A tryptophan on a helix of the target is the landmark of this site, which also includes tyrosines, several acidic side chains and an arginine-bearing loop. The target is a bacterial 2,3-diketo-5-methylthio-1-phosphopentane phosphatase, and the design is a 78-residue helical minibinder. All structures and binding outcomes here are computed predictions rather than measurements.

Target sequence: MRVVFTSDFDGTVSLRDFYWIVIDKYLGEEYVELYQRWQRKEIKDVDFLNMVFNSINRDYETVLNDIYSIPVDVKAIEFIKWFVENVGDFYLISAGCKYYIDILLEKYGIKDIVKVIANPGYYKDGSIYMVPDSTKEYYSEVFGVDKGKAVEMIKRDSDFVFFAGDSRPDYYAAKVADYVFAKHQLADILRQEGISFFEFKDFGDIMEETKRLIPFIRDGKFKELYYEKNIGF

Starting binder: MRETRERLLAEIREQEGLSPEEVRQLEEKVEAMERAMRGEGPIEEGLAAAEELGNVVKGYSPEMAILVHRLRRALRAA

This is the structural model for those sequences.
Amino acid sequence: MRVVFTSDFDGTVSLRDFYWIVIDKYLGEEYVELYQRWQRKEIKDVDFLNMVFNSINRDYETVLNDIYSIPVDVKAIEFIKWFVENVGDFYLISAGCKYYIDILLEKYGIKDIVKVIANPGYYKDGSIYMVPDSTKEYYSEVFGVDKGKAVEMIKRDSDFVFFAGDSRPDYYAAKVADYVFAKHQLADILRQEGISFFEFKDFGDIMEETKRLIPFIRDGKFKELYYEKNIGF
Amino acid sequence: MRETRERLLAEIREQEGLSPEEVRQLEEKVEAMERAMRGEGPIEEGLAAAEELGNVVKGYSPEMAILVHRLRRALRAA
């Protein structure tokens, strides 16, 4: 039996978006206006992120320290280690840039045990460049990575897939997964639509519930347990 | 910064999709930031509150995300 955990990164594992860190530190109010245009869907997500990341203009050590400063739910690090050692593969799925995600995973010593689906990128001449891979099944012209398609791809080769997320872009991934952990906007959306989920505050809650579920999943009762669990949300 | 804070609180209270408990929790984060700005609480607590506040509000309102950004920048300068 192949059991897999999939999780959004931005706002779920991380506690602050890297583009806001860049804007806060280096960029002026014109980038706040750019953010507003993006939110009005006047700019593709990939293009907005690159407009911000291409404007960093700082030496490698400075950018590295900025990436290291991304606040992370440290209980997610503990959960990832436990899950990979005891249960199965863990995937981070992000429409952000793989460059800073990989560095952050290296900082926490988990890069070799986490699988990452995110937009490829690199550092060059003081800035970060994100280059979506249009050859991938999960490619999106707007996001680079369609999270729902990524989870669908993973699910084809899995017997049970968890998903954890926090906002509207996670909606399709949440609908595809077998068991959903949700917080913030995503939890509100799922609740309004009568879709079952487990509400969490941090990955400590996820770890506790996942440990409870594993014996039932291994006994082939995951469909029944999922329905029974939903009556509490 | 008073105007920014007051506008943020108004936006939080008017935001559809937030429960009364969620509103109270977000208000507590704004209060923690204000205390830190006045020197009545640790800067680190104010910055942590700002990070959590920003993470929650960004999915609901770009205006709130911007107001939090401005408060966070002001707090860091304090």

The binder docks mainly through helices 3 and 4. Helix 3 faces the target's Leu15 to Asp17 loop and the stretch from His184 to Asp188, while helix 4 lies across target residues from Arg16 to Gln39. Each trial makes one swap in the best design so far, which I'll call the parent sequence.

In trial 1, swapping in N55R is predicted to leave binding about as good as before. On helix 3, Asn55 rests against the target's Leu15, and the longer arginine also reaches Arg16 and Pro71. Some packing is gained elsewhere, but the binder's Gly59 and Tyr60 lose their hydrogen bonds to the target's Gln185 and Asp188. The gains and losses may cancel, and Asn55 stays.

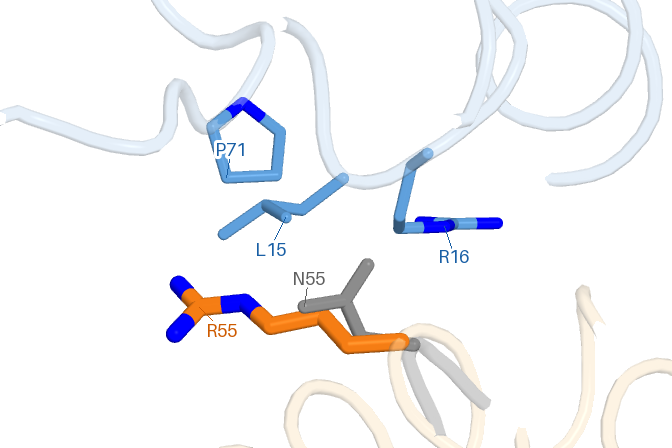
N55R near target Leu15, Arg16 and Pro71 (blue), with the old side chain (gray) overlaid on the pose of the new one (orange). Throughout, dashed lines are the polar contacts of just the one model drawn; the discussion ignores those that don't recur across predictions.

The short version for trial 2, P62A: likely better binding. Alanine touches the same target residues as proline, Tyr35 and Gln39, and farther along helix 4 the binder's Arg73 gains a salt bridge to the target's Asp24. Removing the rigid proline ring may let the helix settle more comfortably. P62A joins the parent sequence.

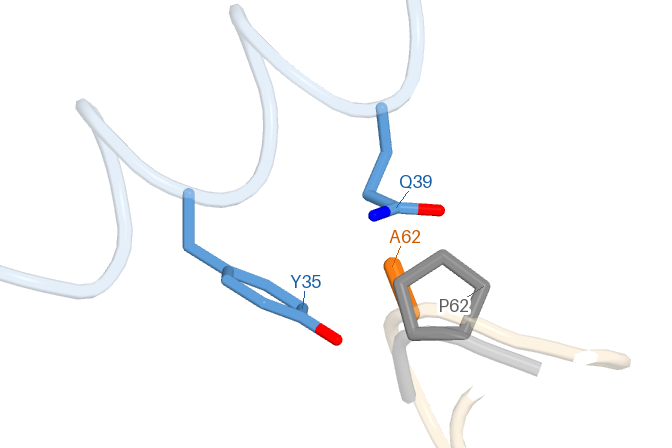
P62A beside target Tyr35 and Gln39.

In trial 3, the predicted effect of A62F, judged against the parent sequence, is a large reduction in binding. Phenylalanine still meets the target's Tyr35 and Gln39 and adds Trp38, but the binder's Ile66 loses touch with the target's Gln36. The ring probably props the helix away from a surface that alanine fits closely, so Ala62 stays.

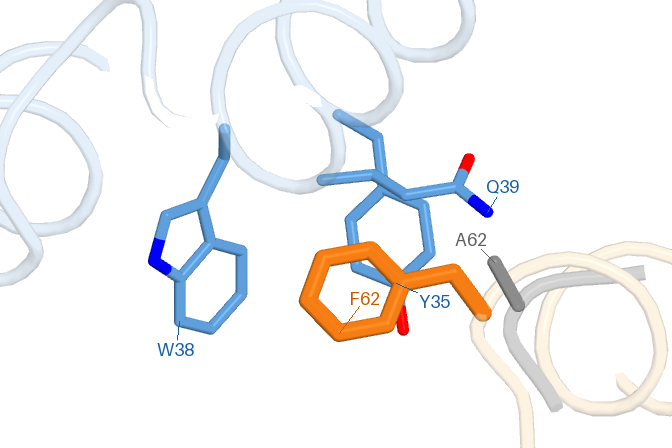
A62F with target Tyr35, Trp38 and Gln39.

Trial 4 is L18G, and its computed effect on binding is negative. Leu18, in a binder loop, only grazes the target's Asp188, and glycine only grazes Gln192. Elsewhere a salt bridge appears and a hydrogen bond goes, so the contacts explain little. Glycine may loosen the loop. Leu18 is kept.

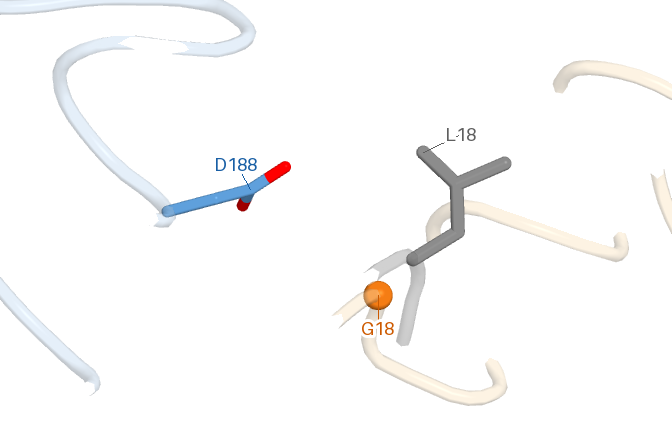
L18G near target Asp188.

With A62L in trial 5, engagement with the target likely fades sharply. Alanine sits against the target's Tyr35 and Gln39, whereas the leucine variant cannot be placed reliably, leaving no new contacts to interpret. Taken with proline and phenylalanine, it suggests that this spot has room for very little side chain. Ala62 remains.

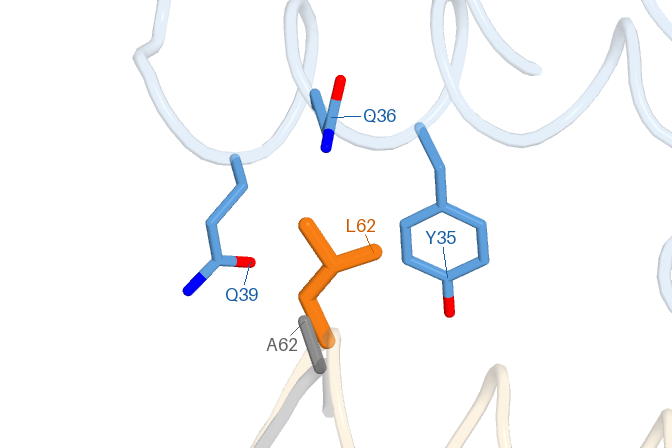
A62L with target Tyr35, Gln36 and Gln39.

The R72W variant of trial 6 is modelled as a worse binder than the parent sequence. Arg72 on helix 4 lies against the target's Arg16, putting like charges together. Tryptophan removes that pairing and touches both Arg16 and Asp24, so the contacts do not readily explain the loss. Perhaps a flexible cation suits the nearby acidic Asp24 better than a ring does. Arg72 stays.

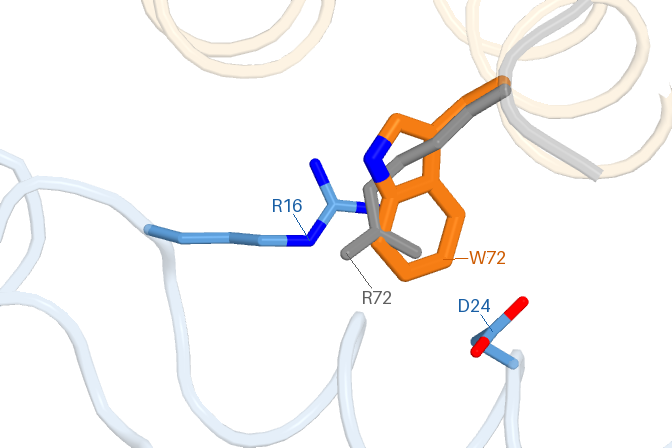
R72W beside target Arg16 and Asp24.

In trial 7, swapping in R70D is expected to give a much weaker binder. Arg70 on helix 4 forms a salt bridge with the target's Glu29, and aspartate puts a negative charge beside that same carboxylate. Turning attraction into repulsion is the likely cause, and the swap is dropped.

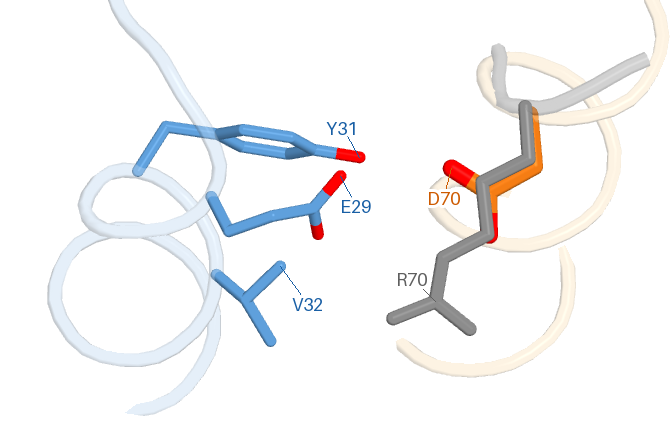
R70D with target Glu29, Tyr31 and Val32.

The short version for trial 8, G17Y: likely worse binding. The binder's loop glycine hardly reaches the target's Asp188, while tyrosine leans on Asp188 and Gln192 and hydrogen bonds to the latter. However, the binder's Asn55 loses a hydrogen bond to the target's Leu15 backbone, His69 leaves the target's Tyr31, and Arg73 loses its bridge to the target's Asp24. A new contact at the edge may be disturbing the main interface. Gly17 stays.

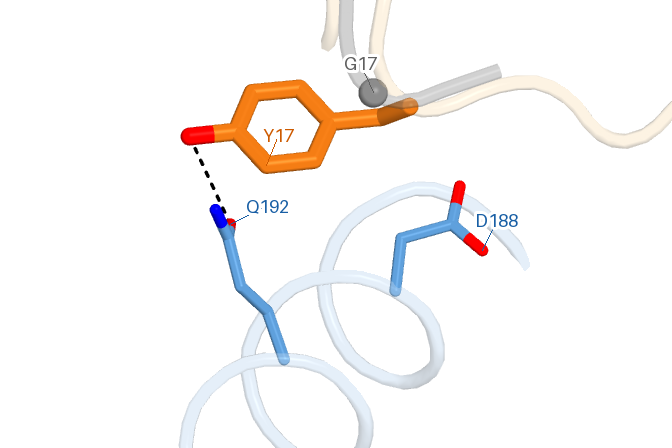
G17Y beside target Asp188 and Gln192.

For R73Q in trial 9, the predicted effect relative to the parent sequence is a large drop in binding. Arg73 on helix 4 hydrogen bonds to the target backbone at Ile23, Asp24 and Leu27 and pairs with the charge of Asp24. The shorter, neutral glutamine keeps only the Asp24 backbone bond, and the binder's His69 slips off the target's Tyr31. Those losses plausibly matter in this parent sequence, which keeps Arg73.

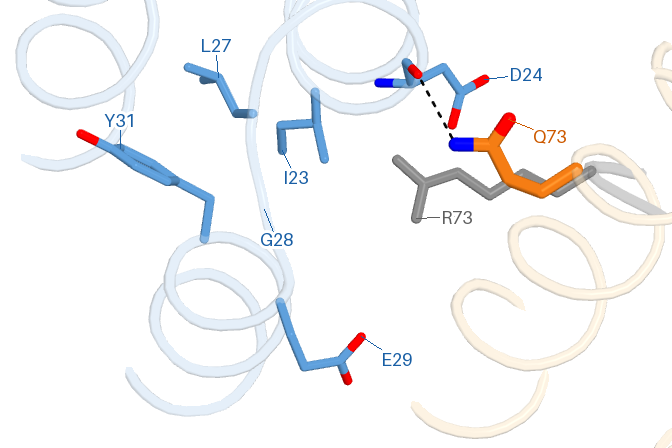
R73Q with target Ile23, Asp24, Leu27, Gly28, Glu29 and Tyr31.

Trial 10 is E51N, and its modelled effect on binding is positive. Both side chains lie against the target's Arg16 from helix 3. Glu51 has a salt bridge to it in the starting model but not in the current parent sequence, so giving up the charge may cost little. No new contact accounts for the gain. E51N is carried forward alongside P62A.

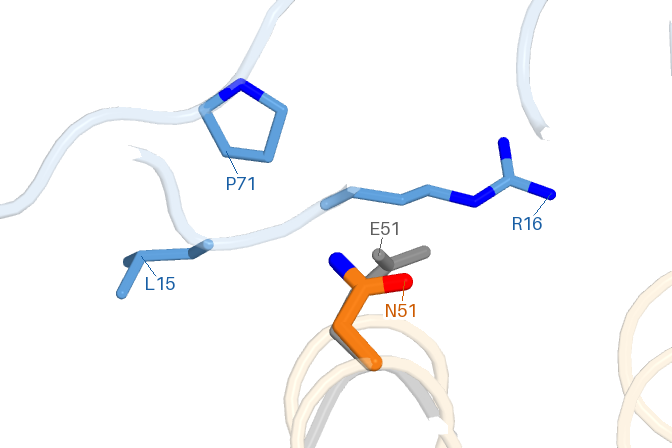
E51N near target Leu15, Arg16 and Pro71.

With R70Y in trial 11, engagement with the target likely remains steady. Tyrosine replaces the salt bridge to the target's Glu29 with a hydrogen bond and packing, although the binder's His69 loses contact with the target's Tyr31. Set beside R70D, this suggests that Glu29 accepts a neutral donor about as readily as a cation, but not another acid. With no gain, Arg70 stays.

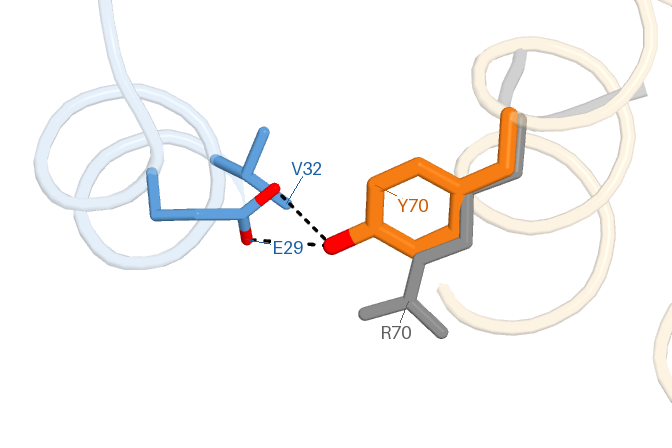
R70Y beside target Glu29 and Val32.

Trial 12 repeats N55R, and the variant is now predicted to be a far worse binder than the parent sequence. Asn55 hydrogen bonds to the target's Leu15 backbone. Arginine instead bonds to the target's Asp10 backbone, touches Gly11 and His184, and forms salt bridges with Asp17 and Asp166. These attractive contacts do not explain the result, though arginine may compete with the binder's Lys58 for the acidic patch. P62A and E51N have both arrived since trial 1, so a swap's effect seems to depend on its background. Asn55 is retained.

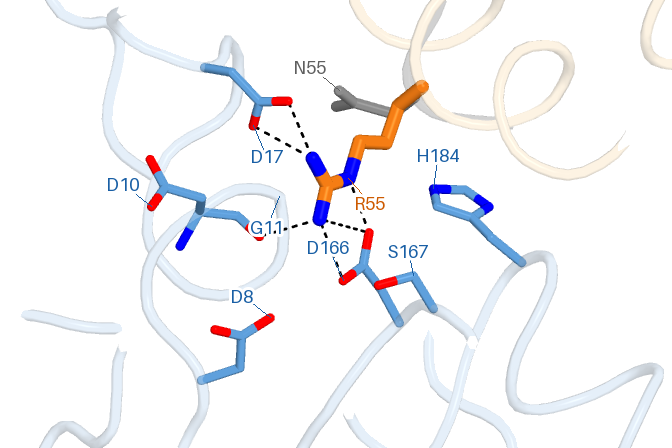
N55R among target Asp10, Gly11, Asp17, Asp166 and His184.

In trial 13, swapping in G54E is predicted to give a stronger binder. Gly54 on helix 3 has no consistent contact with the target. Glutamate forms a salt bridge with the target's Arg16 and lies against Trp20, the landmark tryptophan, while the binder's Lys58 gains a bridge to the target's Asp166. The side chain seems to fill unused space with a complementary charge, and replacing glycine may also steady the helix. G54E enters the parent sequence.

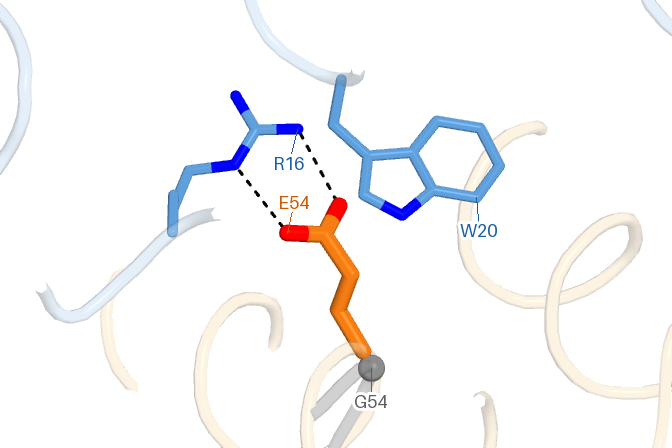
G54E beside target Arg16 and Trp20.

The short version for trial 14, K58L: likely worse binding. From helix 3, Lys58 bridges the target's Asp17 and Asp166. Leucine trades those for contact with Trp20, and the binder's Arg73 picks up a bridge to the target's Glu29. That apparently does not repay leaving the aspartates without their partner, so Lys58 stays.

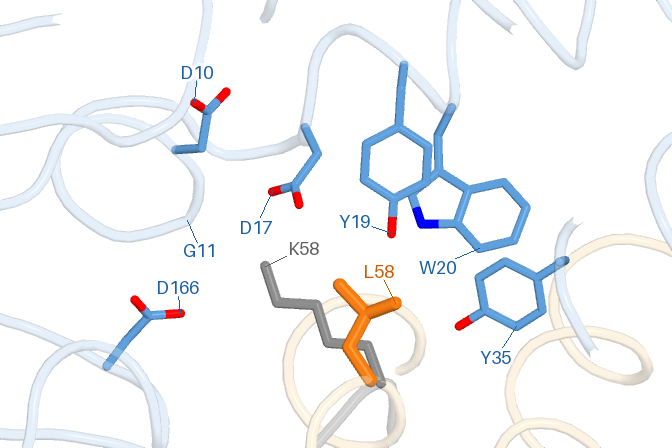
K58L among target residues including Asp17, Trp20 and Asp166.

In trial 15, the computed effect of R72Y against the parent sequence is a reduction in binding. Tyrosine removes the like-charge pairing with the target's Arg16, hydrogen bonds to it and also touches Asp24. As with tryptophan, tidier contacts fail to help, which hints that arginine's charge or flexibility is useful on this largely acidic surface. Arg72 is kept.

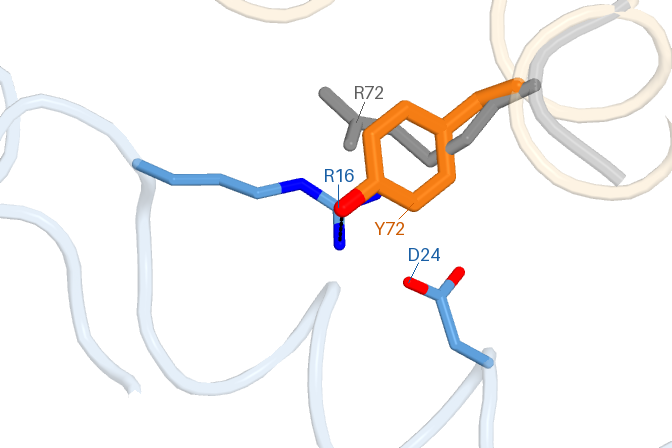
R72Y beside target Arg16 and Asp24.

Trial 16 is R73L, and its predicted effect on binding is neutral. Here Arg73 hydrogen bonds to the target backbone at Ile23 and Leu27 and touches Gly28. Leucine merely brushes Asp24, while the binder's Ile66 gains contact with the target's Tyr31. Lost hydrogen bonds therefore seem an incomplete explanation for R73Q. Leucine's preference for helices may compensate, or the newer parent sequence may rely less on this position. Arg73 stays.

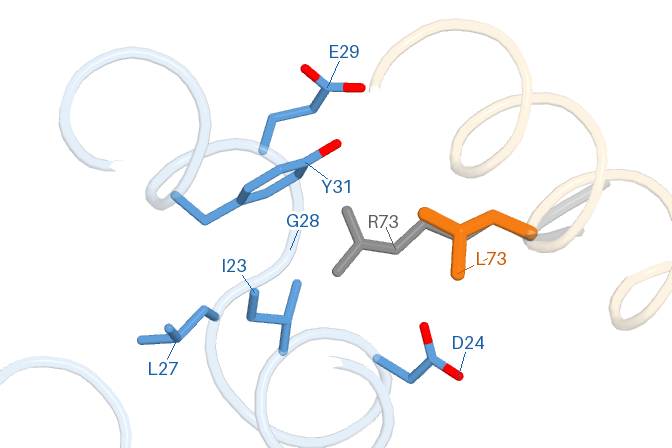
R73L with target Ile23, Asp24, Leu27, Gly28, Glu29 and Tyr31.

With E54Y in trial 17, engagement with the target likely falls steeply. Tyrosine keeps contact with the target's Trp20 but loses the salt bridge to Arg16, and the binder's Lys58 loses its bridge to the target's Asp166. New bridges from the binder's Arg72 and Arg73 to the target's Asp24 do not make up for it. This points to charge, more than filling space, as the value of Glu54, which is retained.

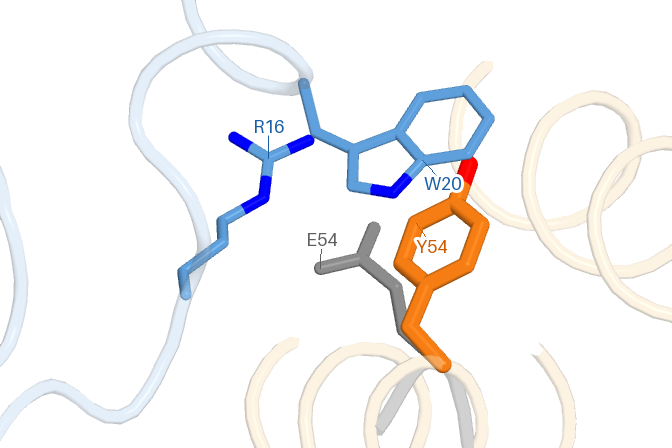
E54Y beside target Arg16 and Trp20.

The best design overall carries P62A, E51N and G54E. It is predicted to bind far better than the starting binder, and its interface is modelled with confidence.

Final binder: MRETRERLLAEIREQEGLSPEEVRQLEEKVEAMERAMRGEGPIEEGLAAANELENVVKGYSAEMAILVHRLRRALRAA

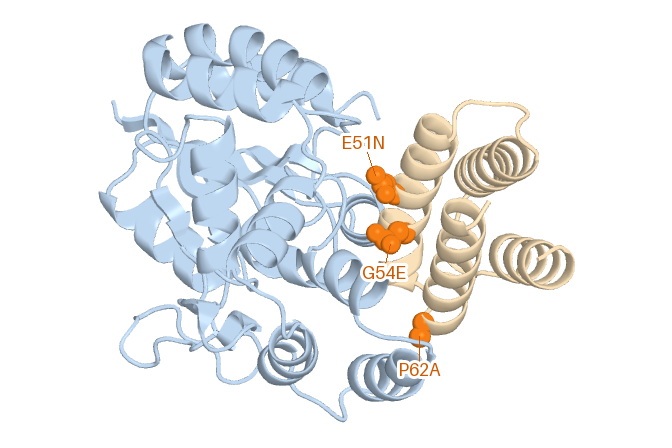
The final complex, with the target pale blue, the binder pale orange and the side chains from E51N, G54E and P62A as orange spheres.

On binder helix 3, the predictions favor matched charges: glutamate at 54 for the target's Arg16, lying against Trp20, and lysine at 58 for the target's Asp17 and Asp166. They prefer asparagine to glutamate at 51, and asparagine at 55 supplies a hydrogen bond to the target's Leu15 backbone.

On binder helix 4, they favor a small alanine at 62 against the target's Tyr35 and Gln39, a hydrogen bond donor at 70 for the target's Glu29, and arginine at 72. Position 73 takes arginine or, in the final background, leucine. The binder's Tyr60, Ile66 and His69 also sit in the modelled interface, but no swap tests them.

The binder changes to avoid, by these predictions, are bulk at 62, an acid at 70, aromatics at 72, tyrosine at 54, leucine at 58, glutamine at 73, arginine at 55 in the improved background, and the loop swaps G17Y and L18G. Extra contacts alone are a poor guide on this target, so check what each swap costs across the rest of the interface.